Designing a minibinder for a TerB family protein

The target is a TerB family tellurite resistance protein from Myxococcota, or possibly one domain of it. Its binding site is mostly helical and mixes hydrophobic side chains, glycines and acidic residues.

Target sequence: MTPSEKNIVKSLVAVAWADGKLAAPEAGVIEGMLCGFDASEEEERELLQYAKQRRTLSEDAPIRELTREDRELLLANAALLTHADGEQSEPERALLQKLIGLLEFNEAEAQQILDSVHDGALTLASKNLE

The starting binder has 64 residues and three helices: MSLKKFIKKIFKKVKKFKKKHGASEIAIALFVISALLVYSRRKNLSESKTDKAIKKLLKLIKKL

Every structure and outcome here is computed rather than measured, so any effect on binding is a prediction. Each trial applies several mutations together to the running best, initially the starting design. Mutated residues always belong to the binder, and the residues they touch belong to the target.

Q: Binder Ser34 hydrogen-bonds to target Asn77 and the Val29 and Met33 backbone, Arg42 pairs with Glu5, and Glu47 bonds to Ser116. What happens with methionine in place of Ser34, tryptophan in place of Arg42 and leucine in place of Glu47?

A: The design ranks worse. The binder shifts, with Met34 reaching target Leu74, Trp42 resting on Glu5 and Phe37, and Leu47 meeting Leu80. The new packing probably does not repay the lost polar bonds.

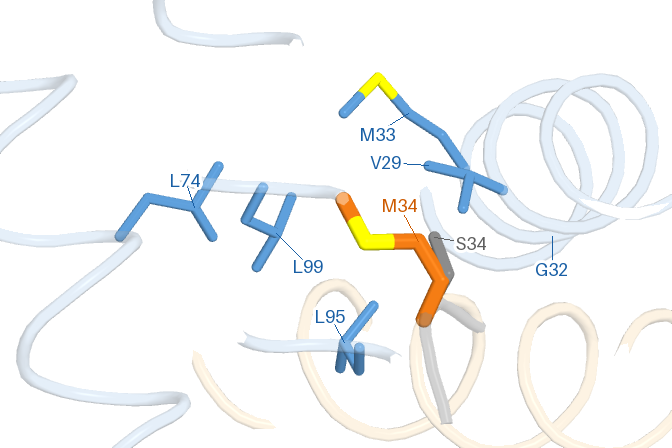
Methionine in place of Ser34 near target Val29, Met33 and Leu74, with the old binder laid onto the new pose (old side chain gray, new orange, target blue). Each close-up shows one of several predicted models, with close polar atoms joined by dashes; the discussion ignores those that don't recur across predictions.

Q: In helix 2, Phe31 covers target Gly28, Glu31, Gly32 and Cys35, and Glu25 touches Leu129. What about alanine in place of Glu25, serine in place of Phe31 and asparagine in place of Glu47, the partner of Ser116?

A: This ranks worse. Ser31 bonds to the backbone of both glycines but covers less surface, Ala25 only grazes Leu129, and Asn47 makes no lasting contact. Glycines leave a helix face flat and exposed, which may suit a broad ring.

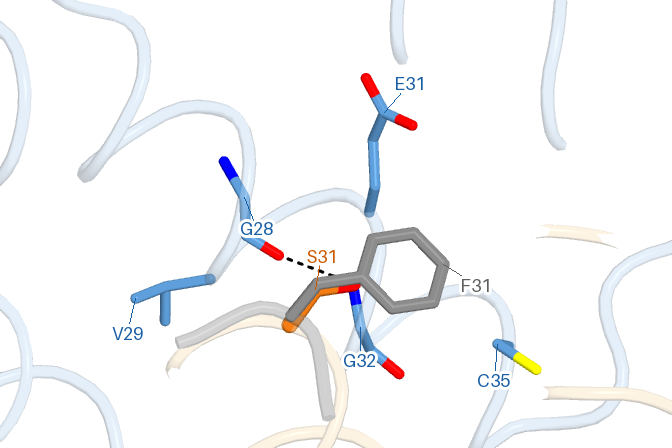
Serine in place of Phe31, beside target Gly28, Gly32 and Cys35.

Q: Leu30 sits among target Pro25, Val29, Leu80 and Ala84, Ala35 against Gly32 and Cys35, and Glu25 by Leu129. How do tyrosine in place of Glu25, phenylalanine in place of Leu30 and tyrosine in place of Ala35 fare?

A: Together they rank far worse. Tyr25 adds target Asn128, Phe30 trades Pro25 for His83, and Tyr35 extends to Gly36. Binder Phe6 loses Cys35 and Gly36, suggesting that Tyr35 crowds it out.

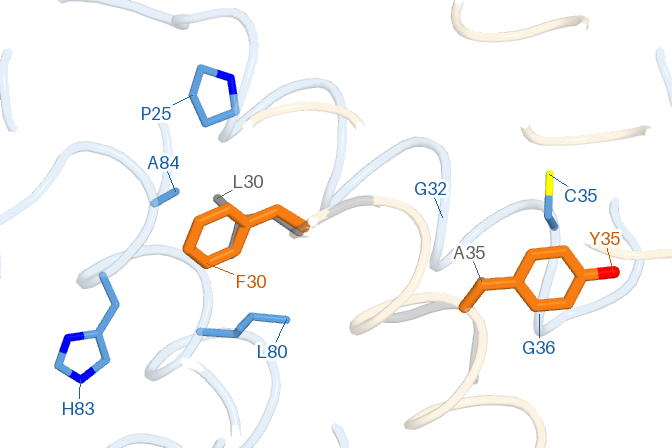
Phenylalanine in place of Leu30 and tyrosine in place of Ala35, with target Cys35, Gly36, Leu80 and His83.

Q: Met1 grazes target Asp38, Arg41 pairs with Glu72, and Leu58 rests on Ala125 and Asn128. What follows from tyrosine in place of Met1, tyrosine in place of Arg41 and asparagine in place of Leu58?

A: The result ranks far worse. Tyr1 finds no stable partner, Tyr41 hydrogen-bonds to Glu69 and Asp70, and Asn58 keeps only Asn128. Losing both a salt bridge and hydrophobic packing from helix 3 is the likely cost.

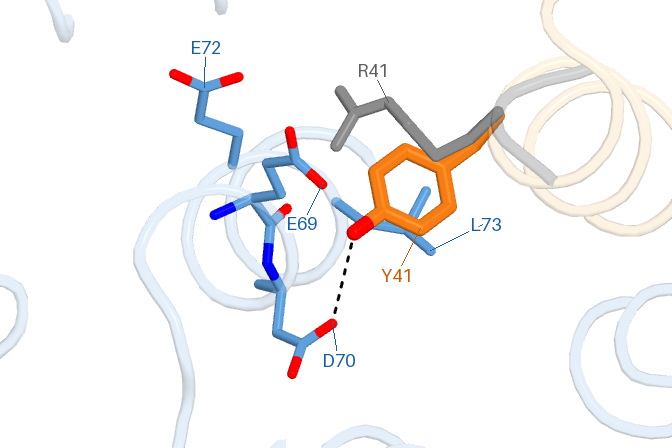
Tyrosine in place of Arg41, near target Glu69, Asp70 and Glu72.

Q: Ile33 lies against target Leu80 and Ala121, Met1 near Asp38, and Arg41 opposite Glu72. What of asparagine in place of Met1, tryptophan in place of Ile33 and histidine in place of Arg41?

A: This version ranks worse. Trp33 adds target Val117, Gly120 and Leu124, Asn1 holds nothing steadily, and His41 leans on Glu69 and Leu73. Shorter and mostly uncharged, histidine gives up the salt bridge, which may outweigh the extra packing.

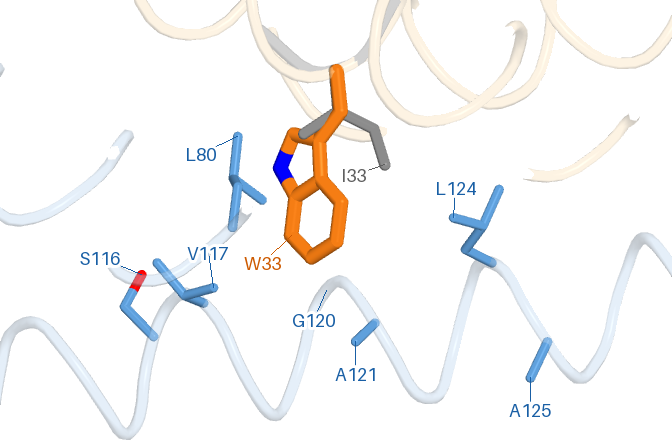
Tryptophan in place of Ile33, among target Leu80, Val117, Ala121 and Leu124.

Q: Glu25 touches target Leu129, Leu30 spans Pro25 and Ala84, and Ser34 bonds to Asn77. What comes of isoleucine in place of Glu25, valine in place of Leu30 and leucine in place of Ser34?

A: The combination ranks far worse. Ile25 lets go, Val30 reaches only Val29 and Leu80, and Leu34 touches the serine's hydrogen-bond partners without bonding. Covering polar groups while leaving them unsatisfied is probably costly.

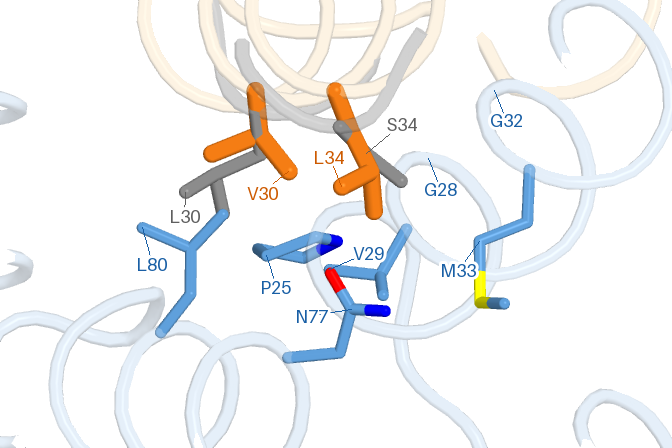
Valine in place of Leu30 and leucine in place of Ser34, with target Val29, Asn77 and Leu80.

Q: Leu30 meets target Val29 and Leu80, Phe31 covers Gly28 and Gly32, and Arg42 pairs with Glu5. How does the binder do with arginine in place of Leu30, aspartate in place of Phe31 and histidine in place of Arg42?

A: It ranks far worse. Arg30 and Asp31 bond to target backbone and His42 to Glu5, while binder Lys20 loses its salt bridge to Glu31. The new charges probably fit poorly where nonpolar side chains sat.

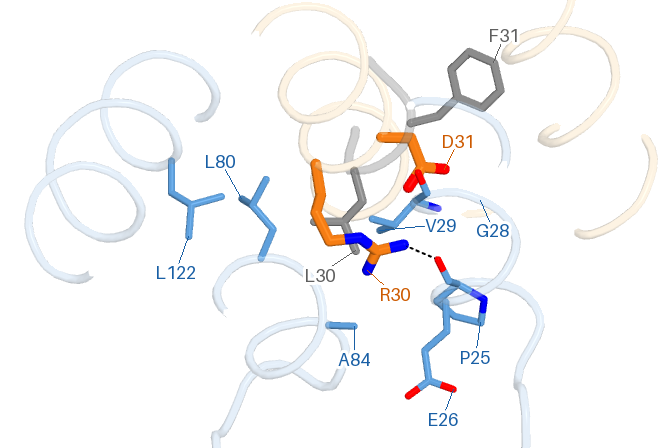
Arginine in place of Leu30 and aspartate in place of Phe31, near target Pro25, Gly28 and Val29.

Q: Phe6 covers target Cys35 and Gly36, while Ser34 and Ala35 lie against Gly32. What results from glutamate in place of Phe6, methionine in place of Ser34 and isoleucine in place of Ala35?

A: The design ranks far worse. Its placement on the target is too uncertain to describe contacts. Larger side chains at 34 and 35 may keep the helices apart.

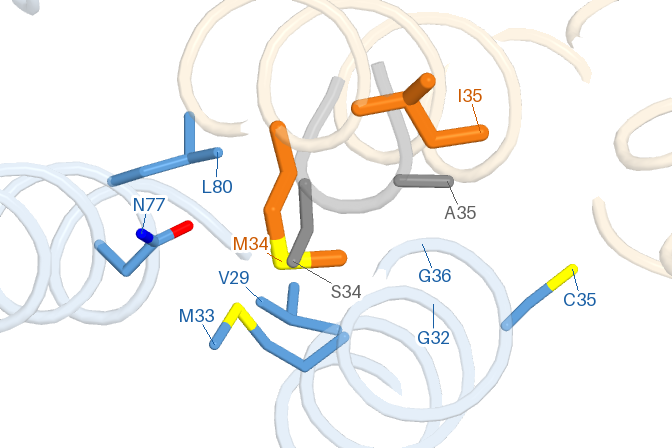
Methionine in place of Ser34 and isoleucine in place of Ala35, with target Gly32, Cys35 and Asn77.

Q: Ala27 touches target Ala24 and Pro25, Phe31 lies over Gly28 and Gly32, and Asp51 meets Leu124. What about serine in place of Ala27, tyrosine in place of Phe31 and asparagine in place of Asp51?

A: This ranks better, and all three mutations enter the running best. Tyr31 keeps the old ring's partners, Asn51 stays on Leu124, and Ser27 touches the target only lightly. The contacts do not explain the gain, and no single mutation can be credited.

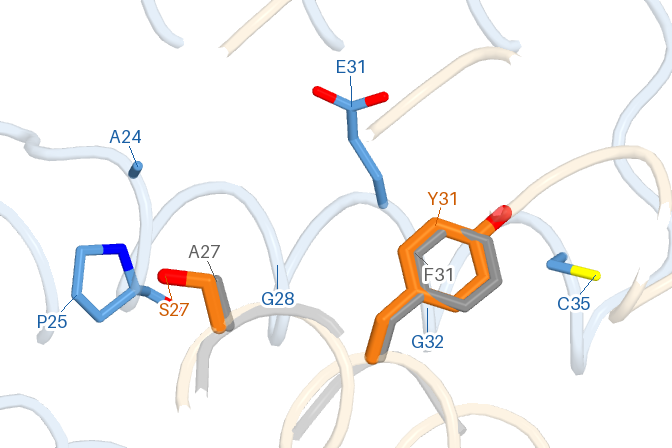
Tyrosine in place of Phe31 and serine in place of Ala27, beside target Ala24, Gly28 and Gly32.

Q: Leu30 sits by target Val29 and Leu80, Tyr31 stretches from Gly28 to Cys35, and Tyr39 skims Gly36. How do phenylalanine in place of Leu30, glutamine in place of Tyr31 and aspartate in place of Tyr39 compare?

A: They rank far worse. Phe30 adds His83 and Leu122, and Asp39 still skims Gly36, but Gln31 keeps only Gly28. Binder Lys20 and His21 also lose target Glu31. Again, the ring at binder position 31 appears to matter.

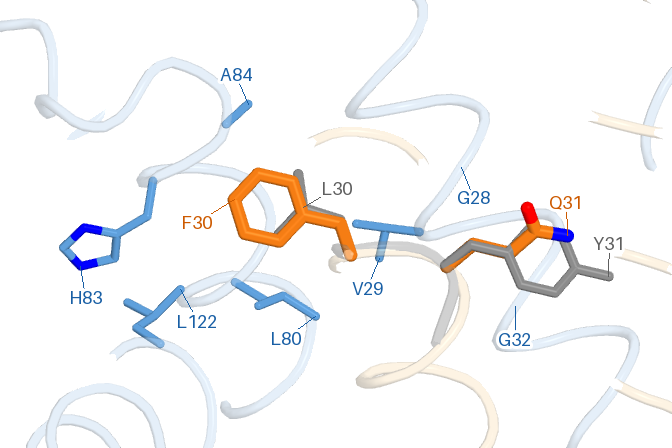
Phenylalanine in place of Leu30 and glutamine in place of Tyr31, with target Gly28, His83 and Leu122.

Q: Lys13 pairs with target Glu44, Val38 nestles among Met33, Gly36, Phe37 and Leu73, and Glu47 bonds to Ser116. What happens with asparagine in place of Lys13, methionine in place of Val38 and leucine in place of Glu47?

A: The variant ranks far worse. Asn13 and Leu47 give up those polar links. Met38 keeps valine's partners, but binder Arg41 and Arg42 lose bonds to target backbone, perhaps because the longer side chain nudges helix 2 outward.

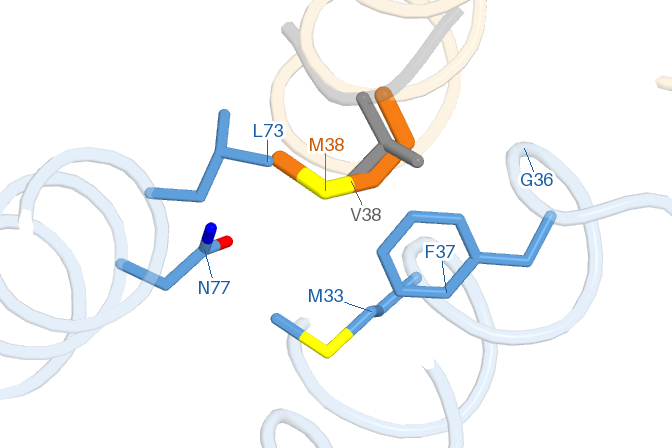
Methionine in place of Val38, among target Met33, Phe37 and Leu73.

Q: In helix 1, Lys9 pairs with target Asp38, and Phe17 covers Ala27, Gly28 and Glu31. What of glycine in place of Lys9, isoleucine in place of Phe17 and aspartate in place of Glu25, which touches Leu129?

A: This set ranks worse. Asp25 keeps Leu129, but Gly9 and Ile17 disengage, and binder Lys13, Lys20 and His21 lose their polar links. Helix 1 seems to loosen, plausibly because the ring is gone and glycine destabilizes helices.

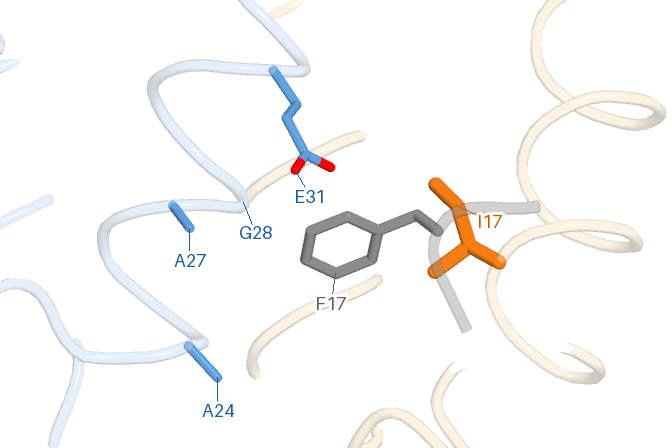
Isoleucine in place of Phe17, near target Ala27, Gly28 and Glu31.

Q: Ile26 brushes target His83 and Ala84, Ala35 faces Gly32 and Cys35, and Lys59 grazes Asn128. What follows from serine in place of Ile26, tyrosine in place of Ala35 and serine in place of Lys59?

A: The result ranks far worse. The serines make little or no contact. Tyr35 spreads onto Gly36, and binder Phe6 and Lys9 lose their packing there or on Cys35. Phe6 gives way with both Tyr35 variants, which supports crowding as the cause.

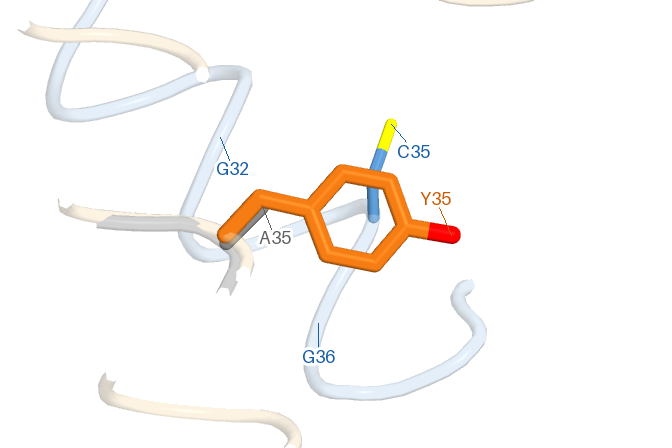
Tyrosine in place of Ala35, against target Gly32, Cys35 and Gly36.

Q: Glu25 meets target Leu129, Ser27 skims Ala24 and Pro25, and Val38 sits by Phe37 and Leu73. How does the binder fare with aspartate in place of Glu25, methionine in place of Ser27 and methionine in place of Val38?

A: It ranks far worse. Met27 settles on Ala24 and Pro25, and Asp25 and Met38 keep the old partners. However, binder Tyr31 loses Gly28 and Arg42 again loses its Gly36 bond, hinting that methionine is too long for position 38.

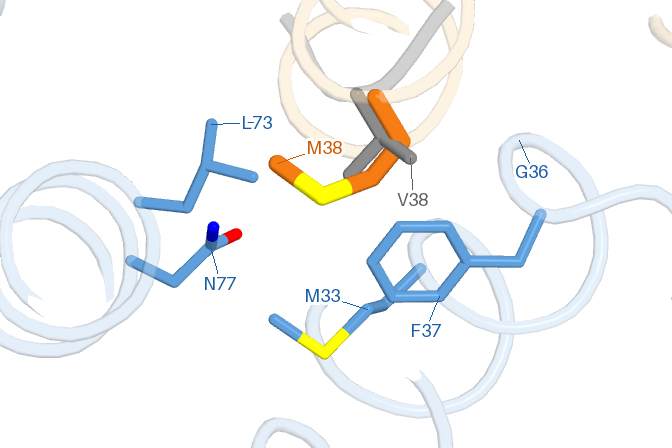
Methionine in place of Val38, with target Gly36, Phe37 and Leu73.

Q: Leu36 and the loop residue Asn44 have no stable target partners, while Leu58 rests on Ala125 and Asn128. What comes of methionine in place of Leu36, glycine in place of Asn44 and phenylalanine in place of Leu58?

A: The design ranks better and becomes the running best, carrying all three mutations. Phe58 adds target Leu124, as does binder Ile54, while Met36 and Gly44 stay off the interface. Broader packing by helix 3 is a plausible reason, though the other two mutations could help the binder's fold.

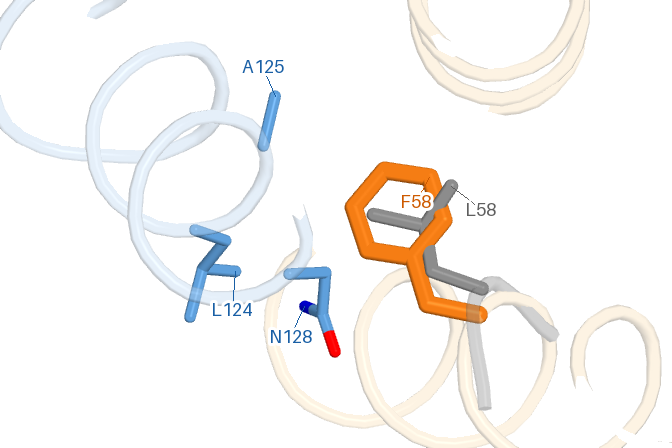
Phenylalanine in place of Leu58, beside target Leu124, Ala125 and Asn128.

Q: Glu25 touches target Leu129, Arg41 pairs with Glu72, and Phe58 covers Leu124, Ala125 and Asn128. What about aspartate in place of Glu25, glutamate in place of Arg41 and glutamine in place of Phe58?

A: This ranks far worse. Glu41 puts negative charge beside target Glu69 and Glu72, Gln58 makes only glancing contact, and Asp25 lets go. Repulsion and lost packing probably both contribute.

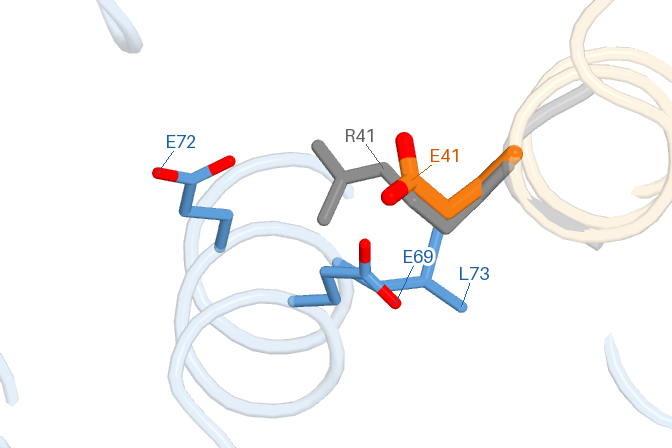
Glutamate in place of Arg41, near target Glu69, Glu72 and Leu73.

Q: Ile26 now rests on target Leu129, Leu37 brushes Leu73 and Leu80, and Ile54 meets Leu124. What results from glutamate in place of Ile26, methionine in place of Leu37 and leucine in place of Ile54?

A: The variant ranks about the same, so the running best stands. Glu26 bonds to the Asp85 and Gly86 backbone, Met37 lies against Ala76, Asn77 and Leu80, and Leu54 adds Ala121. These extra contacts bring no evident gain, for reasons that are unclear.

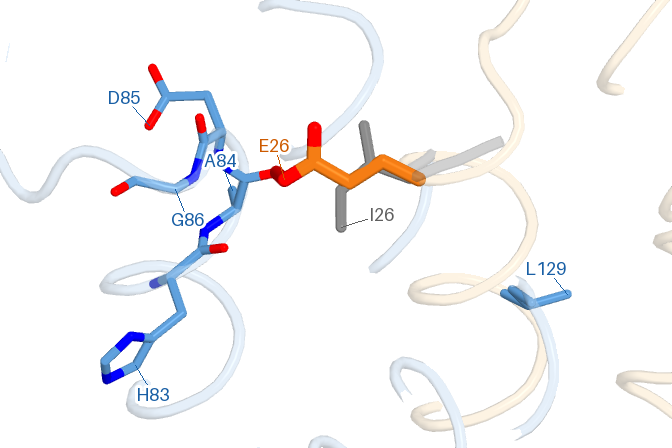
Glutamate in place of Ile26, with target Asp85, Gly86 and Leu129.

Q: Phe17 covers target Ala27, Gly28 and Glu31, Arg42 bonds to the Gly36 backbone, and Phe58 spans Leu124, Ala125 and Asn128. How do glutamine in place of Phe17, glutamine in place of Arg42 and isoleucine in place of Phe58 fare?

A: Together they rank worse. Gln42 bonds to Glu5 instead, Ile58 touches Asn128 and Leu129, and Gln17 hardly reaches Glu31, which binder Lys20 and His21 also lose. Removing the two rings probably weakens packing by both outer helices.

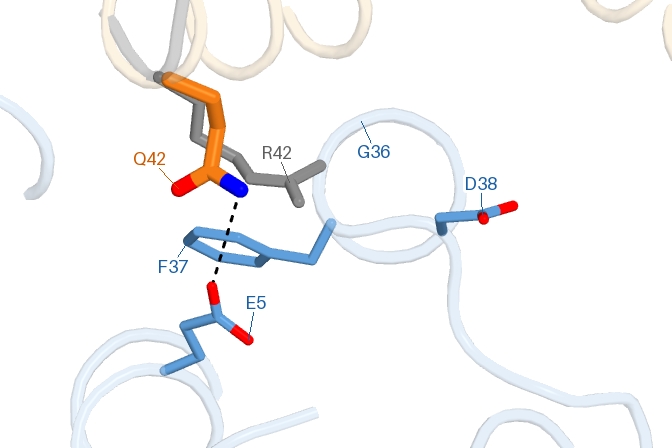
Glutamine in place of Arg42, near target Glu5, Gly36 and Phe37.

The overall best design carries Ser27, Tyr31, Met36, Gly44, Asn51 and Phe58. It ranks better than the start, and its interface is predicted with confidence.

Final sequence: MSLKKFIKKIFKKVKKFKKKHGASEISIALYVISAMLVYSRRKGLSESKTNKAIKKLFKLIKKL

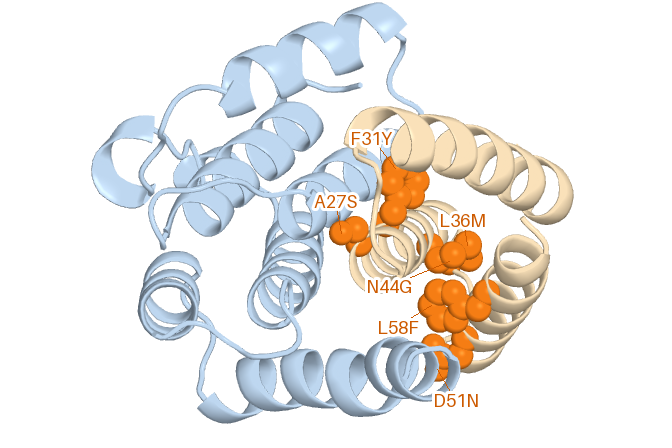
The final complex, with the target pale blue, the binder pale orange and side chains that differ from the start as orange spheres.

Because the mutations come in groups, the preferences at single positions are inferences. The predictions favor a helix 2 that fits closely against the target's glycine-rich helix: leucine at binder position 30, an aromatic ring at 31, a small hydrogen-bonding serine at 34, alanine at 35 and a compact valine at 38. They also favor arginines at 41 and 42, facing target Glu72 and the Gly36 backbone.

On the flanks, the predictions favor keeping binder Phe6 and Phe17, with lysines at 9, 13 and 20 opposite target Asp38, Glu44 and Glu31, and a large hydrophobic residue such as phenylalanine at 58, over target Leu124 and Ala125. They disfavor added bulk at binder positions 34, 35 and 38, nonaromatic polar residues at 31 and 58, and negative charge at 41.